# Mutational analysis of a nanobody designed against a fungal von Hippel-Lindau beta domain protein

The target is a von Hippel-Lindau disease tumour suppressor beta domain-containing protein from Orbiliaceae, and the sequence used may represent a single domain of it.

Target sequence: MMPYFIQPIHPDNEPGSRSVNGDKAVKLIFINNRASAVRLWWLDYNGKRVDYGTVGDGEIKEMDTYVTHPWVLVDESSGSVLGIFHPGPRTGRVILI

Starting binder, a 120-residue nanobody: QLQLVESGGGLVQAGGSLRLSCTASGFTDSMGWFRQGPGKEREFVASILVSGGNTYYADSVKGRFTISRDNAKNTLYLQMNSLKSEDTAVYYCAASRGMPGRGPSSYAYWGKGTRVTVSS

In silico complex, binder last:
Amino acid sequence: MMPYFIQPIHPDNEPGSRSVNGDKAVKLIFINNRASAVRLWWLDYNGKRVDYGTVGDGEIKEMDTYVTHPWVLVDESSGSVLGIFHPGPRTGRVILI
Amino acid sequence: QLQLVESGGGLVQAGGSLRLSCTASGFTDSMGWFRQGPGKEREFVASILVSGGNTYYADSVKGRFTISRDNAKNTLYLQMNSLKSEDTAVYYCAASRGMPGRGPSSYAYWGKGTRVTVSS
């Protein structure tokens, strides 16, 4: 089966983005190829960011989550929002450059 | 194995209040309450993230029910106010070692339930 890569959605779409349910569990694999840590923010059922820690520079982190659960990724050093990531129905990879 | 034990169910008149408790035997990342009324599917009531204390509610109970947790006692509470006959159900405590879901499939650990009957 070919790797599934999740593309970022522009940060301007964060308003109104929220988790909807927990019916289908999936895994995300965050692959941080940046020179700085990236913070993983879960958008909860109210659309609020909940802190799930960082993935360090050069590190890989697996996260168990659900379809419908958006994630906002923020570069720790710059504060730049890298995008919003929506899990699909199978294990997805998020490559951060 | 994580065990969950509910208590506090009973018979209460409409407009009344009741507090449910659920004691967990070990560590959990999220906990919640579900309920199952006669002839209905088990439905989400409320959930809480253990570490941050964030709470989530079904629309039908917002403003009337409050979920809370005593971390020192590993005990989850559901304060139910302004009770209605529609709240009559068996209430189940649920726990996960992961993110809080809104469906029963999100929770791996379940109590046996405590019965709440709201009379008119």
């Amino acid at each position: 089966m070919m790797p599934y890569f999740i593309q970022p959605i522009h940060p301007d779409n964060e308003p109104g983005s929220r988790s909807v349910n927990g019916d289908k569990a999936v895994k995300l694999i965050f692959i941080n190829n940046r020179a700085s840590a990236v913070r993983l923010w879960w958008l909860d059922y109210n659309g609020k960011r909940v802190d799930y820690g960082t993935v360090g520079d050069g590190e890989i982190k697996e996260m168990d989550t659900y379809v419908t659960h958006p994630w906002v990724l923020v570069d720790e050093s710059s504060g730049s929002v890298l995008g919003i990531f929506h899990p699909g129905p199978r294990t997805g990879r998020v490559i951060l450059i | 194995q994580l065990q969950l034990v509910e208590s506090g169910g009973g018979l209460v008149q409409a407009g009344g209040s009741l507090r449910l408790s659920c004691t967990a035997s070990g560590f959990t990342d999220s906990m919640g309450w579900f309920r199952q009324g006669p002839g209905k599917e088990r439905e989400f009531v409320a959930s809480i993230l253990v570490s941050g204390g964030n709470t989530y509610y079904a629309d039908s109970v917002k403003g009337r029910f409050t979920i809370s947790r005593d971390n020192a006692k590993n005990t989850l509470y559901l304060q139910m106010n302004s009770l209605k006959s529609e709240d009559t159900a068996v209430y189940y405590c649920a726990a996960s070692r992961g993110m809080p879901g809104r469906g029963p499939s999100s929770y791996a650990y379940w109590g046996k339930g405590t019965r709440v009957t709201v009379s008119s």

The site combines strand residues, including W42, Y52, Y66, W71 and the acidic D44, with loop residues such as G22 and Y45. At the start, binder Y56, at the edge of CDR2, hydrogen-bonds to target D44 and lies against W42 and Y45. From CDR3, binder M99 contacts target W42, Y52, T65 and W71, while P100 rests on W42 and makes a backbone hydrogen bond to Y45. Binder R102 meets target Y45, and binder S106 touches target Y66 and hydrogen-bonds to the G22 backbone.

Numbering is sequential along each chain and follows no antibody scheme. All structures are predicted, and every binding outcome is computed from them rather than measured. Each mutant derives from the current lead, the best design so far, and is compared with it.

(1) Under M99→L and S106→N, predicted binding is better. Binder L99 exchanges target W71 for Y66, while N106 keeps the hydrogen bond to G22 and shifts its packing from Y66 to G22. The two contributions cannot be separated, and both mutations are carried forward.

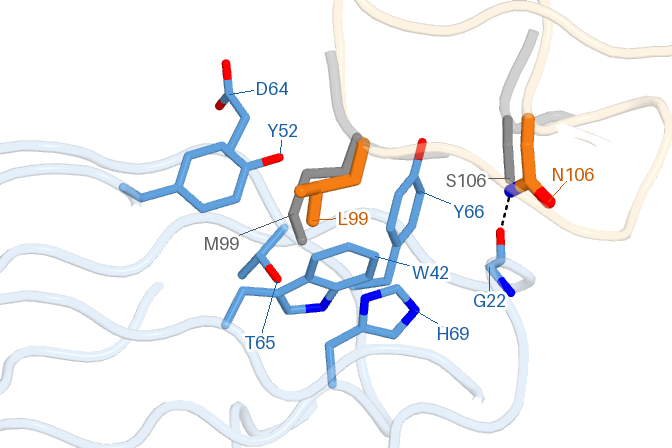
M99→L and S106→N near target G22, W42, Y52 and Y66, with old side chains gray, new ones orange and target residues blue. The close-ups each come from a single predicted structure, whose polar contacts are dashed; the text goes by what most predictions agree on, which may be fewer bonds.

(2) In our computational screen, R102→I is predicted to strengthen binding. Isoleucine retains target Y45 and adds N21, and binder L99 now reaches W71. These target loops may prefer an uncharged neighbour to a flexible cation. This mutant becomes the current lead.

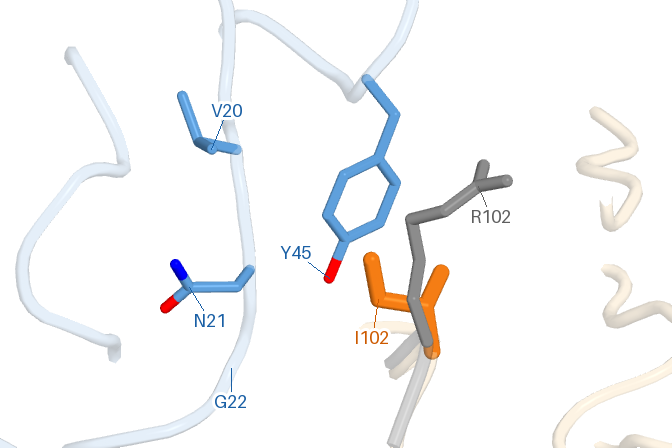
R102→I near target N21 and Y45.

(3) Following N54→D, the nanobody is expected to bind far more weakly. Asparagine only grazes target D44 and V50, whereas aspartate places a negative charge close to D44. Repulsion probably outweighs a new salt bridge to target K48, and the mutation is discarded.

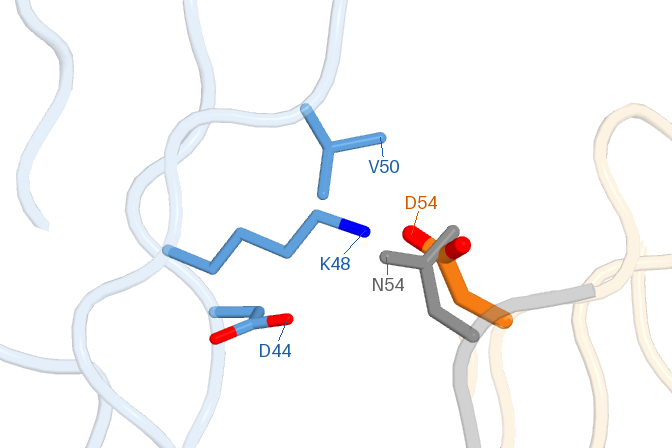
N54→D near target D44, K48 and V50.

(4) Modelled binding after L99→P and N106→L is far worse than that of the current lead, which is retained. Proline gives up target Y52 and Y66. Leucine loses the G22 hydrogen bond but adds contacts with D64 and T65 and a backbone hydrogen bond to Y66. Further gains with target V50 and Y52 apparently do not compensate.

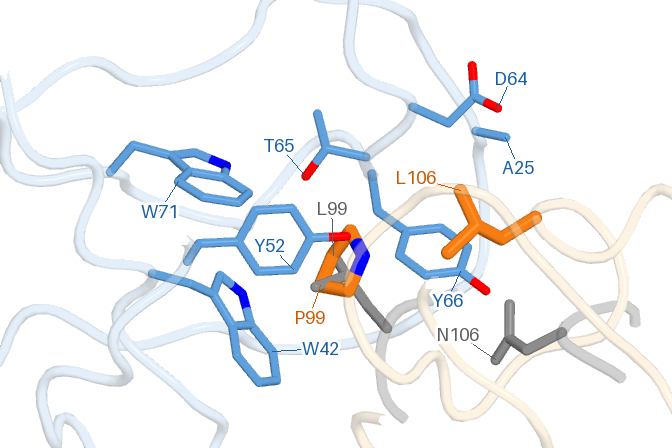
L99→P and N106→L near target W42, Y52, D64 and Y66.

(5) The binder with Y56→F and G101→N is a much weaker predicted hit than the current lead and is dropped. Phenylalanine lacks the hydroxyl for bonding to target D44, and asparagine may constrain the loop where glycine only brushes target Y45. The mutant cannot be placed reliably on the target, so both explanations are conjectural.

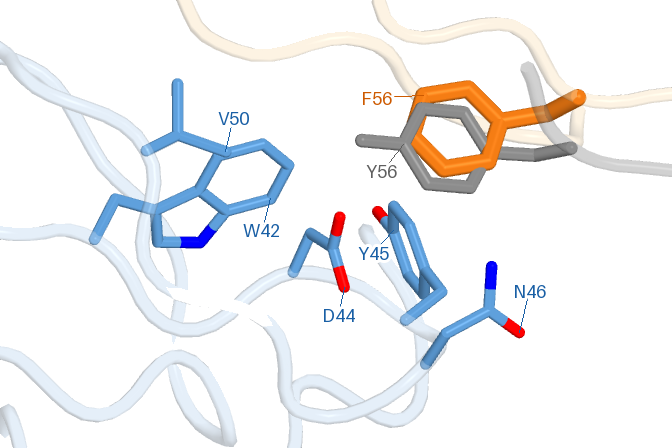
Y56→F near target W42, D44 and Y45.

(6) Under L49→A and I102→Y, computed binding is essentially unaffected. Alanine, like leucine, only skims target V50 and Y52, and tyrosine keeps Y45 but loses N21. Elsewhere, binder N54 settles against target V50, while N106 loses its packing against G22 and Y66. The pair appears tolerated but is not adopted.

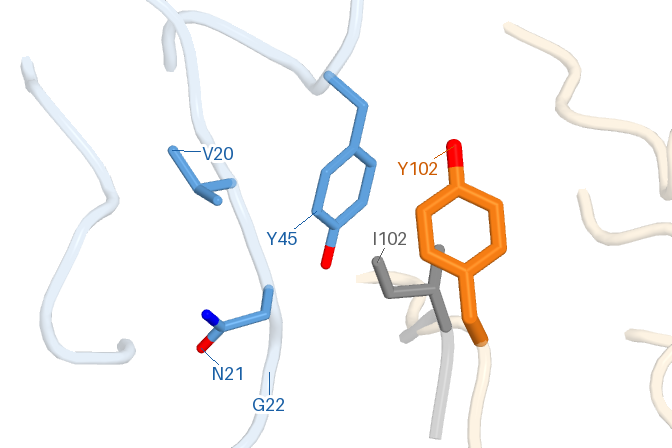
I102→Y near target N21 and Y45.

(7) In our screen, L49→D with Y56→F is predicted to weaken binding greatly, and neither is kept. No dependable pose emerges. Y56→F recurs from mutant 5, which suggests that the hydrogen bond to target D44 matters, although a new charge beside target V50 and Y52 could also be responsible.

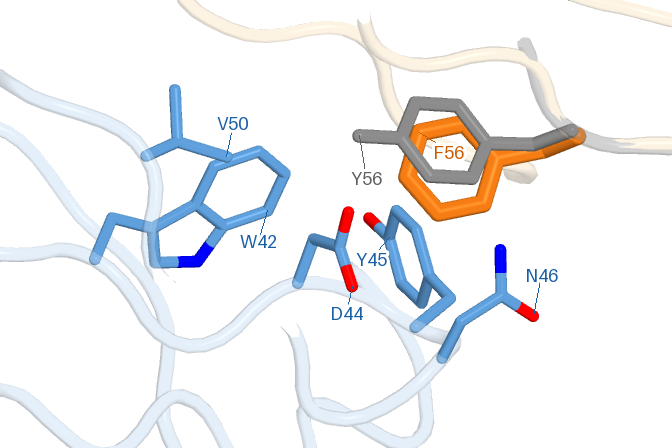
Y56→F overlaid on the earlier design's pose, near target W42, D44 and Y45.

(8) Following L99→M and N106→L, the nanobody is predicted to bind much more weakly, so the current lead stands. Methionine loses target Y66, and leucine leaves G22 to lie along A25, D64, T65 and Y66. New backbone hydrogen bonds form with target Y45, Y52 and Y66, so the contacts do not readily explain the decline. As in mutant 4, losing the G22 hydrogen bond may be costly.

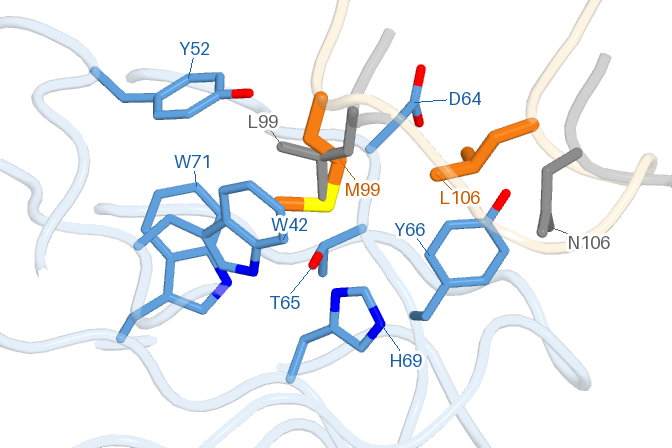
L99→M and N106→L near target Y52, D64, T65 and Y66.

(9) Predicted binding after L99→F and N106→E is better than that of the current lead. Phenylalanine keeps target W42, Y52, T65, Y66 and W71 and adds H69, plausibly because a larger, flat ring suits this aromatic cluster. Glutamate preserves the G22 hydrogen bond and the packing against G22 and Y66, while binder I102 loses target N21. Credit belongs to the pair, and both enter the current lead.

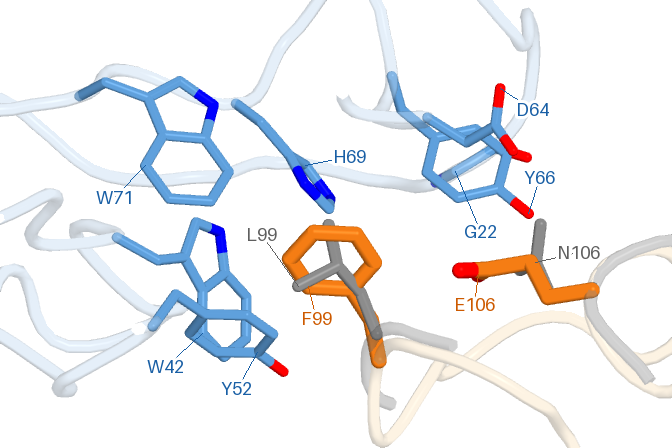
L99→F and N106→E near target G22, W42, Y66, H69 and W71.

(10) The binder with F99→M is a far weaker computed hit than the current lead. Methionine touches the same target residues, and binder Y56 even gains W42, so the identity of the contacts does not explain the loss. This single mutation suggests that the shape or rigidity of the ring matters, and F99 stays.

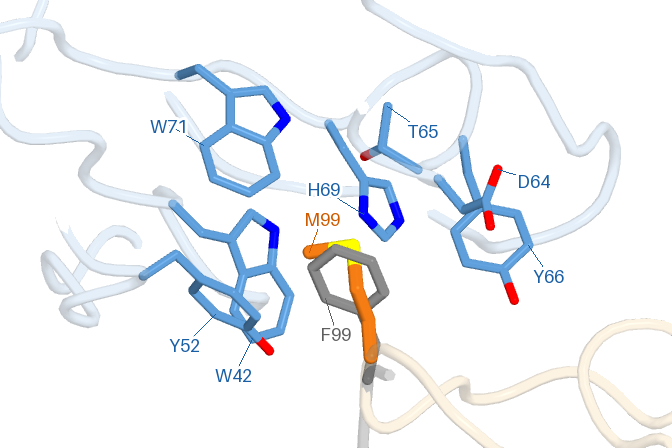
F99→M near target W42, Y52, H69 and W71.

(11) Under G98→W and F99→T, modelled binding is far worse, and both are rejected. The pose is unresolved. Tryptophan may disturb the backbone hydrogen bond from binder G98 to target Y52, and threonine is probably too small to replace the ring.

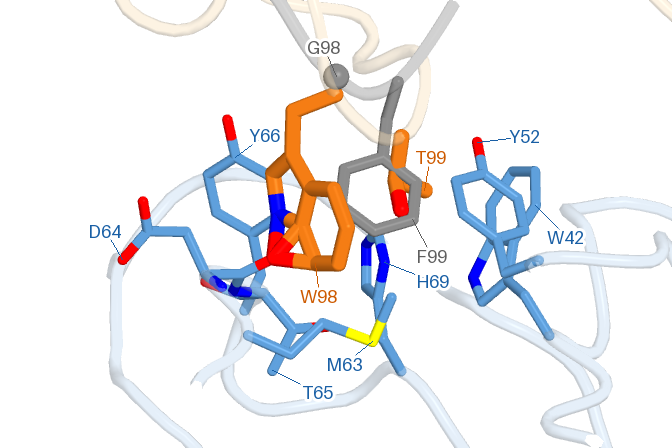
G98→W and F99→T near target W42, Y52 and Y66.

(12) In our screen, N54→I with Y56→M is predicted to weaken binding sharply, leaving no credible pose and the current lead unchanged. Binder N54 only grazes target V50, whereas Y56 engages D44 and Y45. Loss of the tyrosine is thus the likelier cause, although it is not isolated.

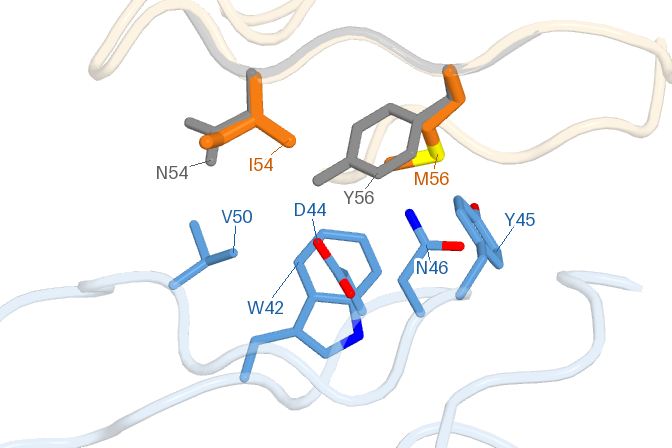
N54→I and Y56→M overlaid on the earlier design's pose, near target D44, Y45 and V50.

(13) Following I102→E, the nanobody is expected to bind far more weakly, and its placement becomes uncertain. A carboxylate is presumably a poor substitute for isoleucine against target Y45, consistent with the preference for an uncharged residue in mutant 2. I102 is retained.

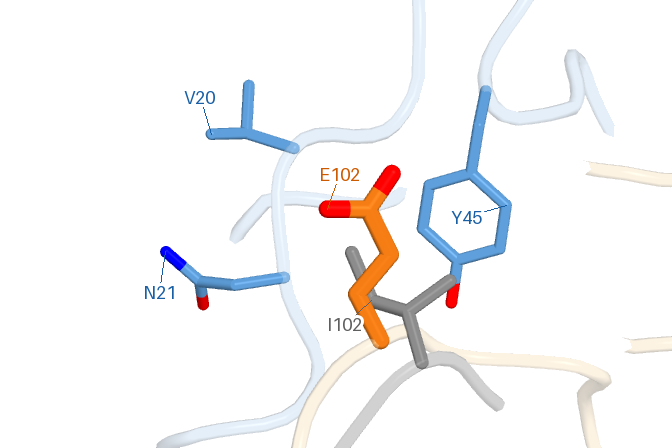
I102→E near target V20, N21 and Y45.

(14) Computed binding after F99→K is far worse than that of the current lead, and the mutation is dropped. No trustworthy complex is obtained, but burying a charge in place of the ring, among target W42, Y52 and W71, would probably carry a desolvation penalty.

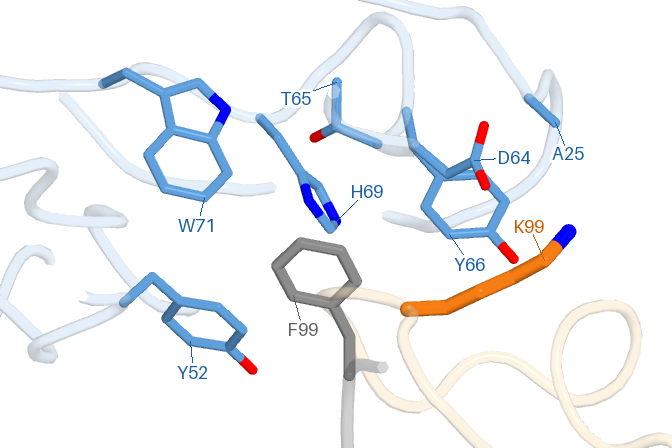
F99→K overlaid on the earlier design's pose, near target Y52, Y66, H69 and W71.

(15) The binder with Y56→R and E106→D is a much weaker predicted hit and is set aside. Arginine could in principle pair with target D44 but may not reproduce the tyrosine's fit, and the shorter aspartate may miss the G22 backbone. With no reliable pose and both changed together, the cause remains open.

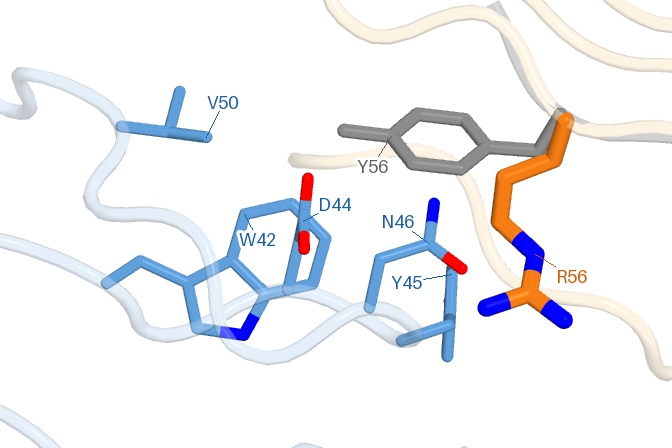
Y56→R overlaid on the earlier design's pose, near target W42, D44 and Y45.

(16) Under F99→Y and P100→V, predicted binding is far worse, and neither is adopted. The complex is poorly defined. The added hydroxyl may not fit the target's aromatic cluster, or removing proline may loosen the loop at target W42 and Y45.

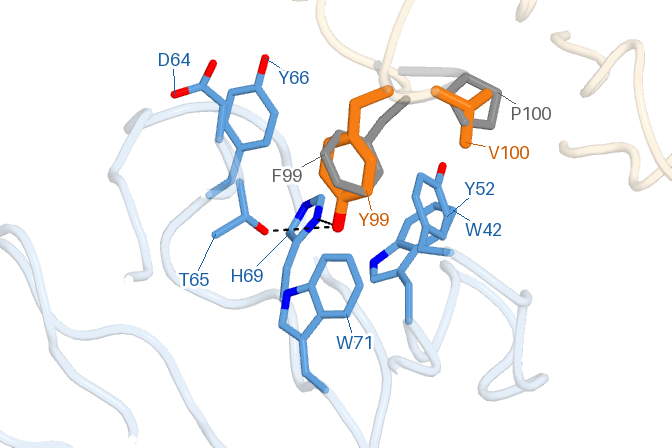
F99→Y and P100→V near target W42, Y52, Y66 and W71.

(17) In our screen, F99→S is predicted to weaken binding severely, so F99 remains. No convincing pose is found. A small polar serine presumably leaves empty most of the space that the ring fills among the target's aromatic residues.

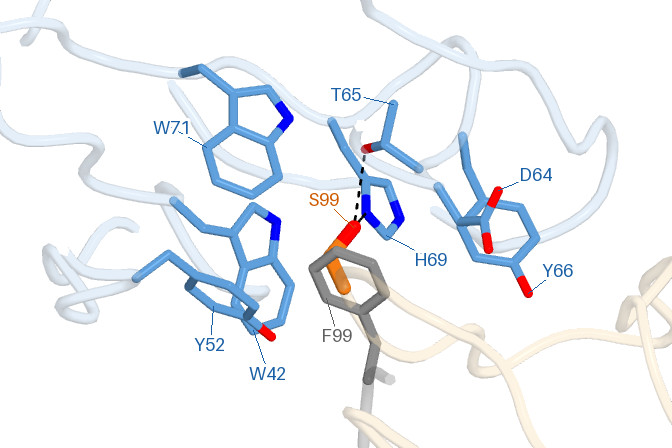
F99→S near target W42, Y52, H69 and W71.

The best design overall is mutant 9, which differs from the start by M99→F, R102→I and S106→E. Its predicted binding is far better than that of the starting nanobody, and its interface is modelled with confidence.

Final sequence: QLQLVESGGGLVQAGGSLRLSCTASGFTDSMGWFRQGPGKEREFVASILVSGGNTYYADSVKGRFTISRDNAKNTLYLQMNSLKSEDTAVYYCAASRGFPGIGPSEYAYWGKGTRVTVSS

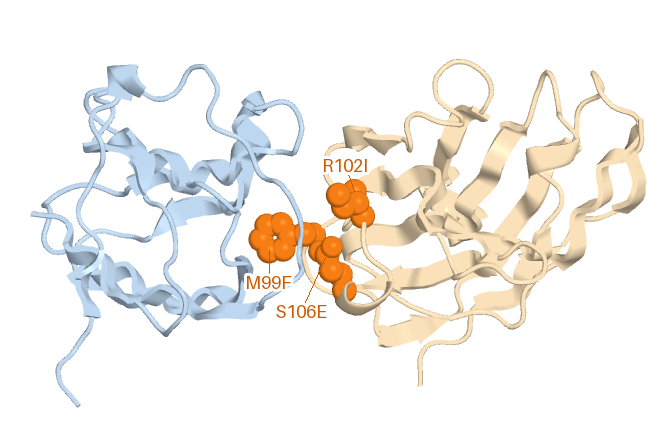
The final complex, with the target pale blue, the binder pale orange and side chains that differ from the start as orange spheres.

For this target, the predictions favour phenylalanine at binder position 99, set against target W42, Y52, T65, Y66, H69 and W71. They favour an uncharged residue such as isoleucine at 102 against target Y45, and a polar residue at 106, such as glutamate or asparagine, that hydrogen-bonds to the G22 backbone. They also support keeping binder Y56 against target D44 and Y45, G98 at Y52, and P100 at W42 and Y45, although the evidence for these positions and for 106 comes only from paired mutations. Binder L49 contacts target Y52 but appears to tolerate alanine.

The predictions disfavour methionine, lysine or serine in place of F99, and a negative charge at binder position 102 or at 54, beside target D44. Every mutant that replaces Y56 or carries leucine at 106 also has much weaker predicted binding, in the latter case despite added contacts.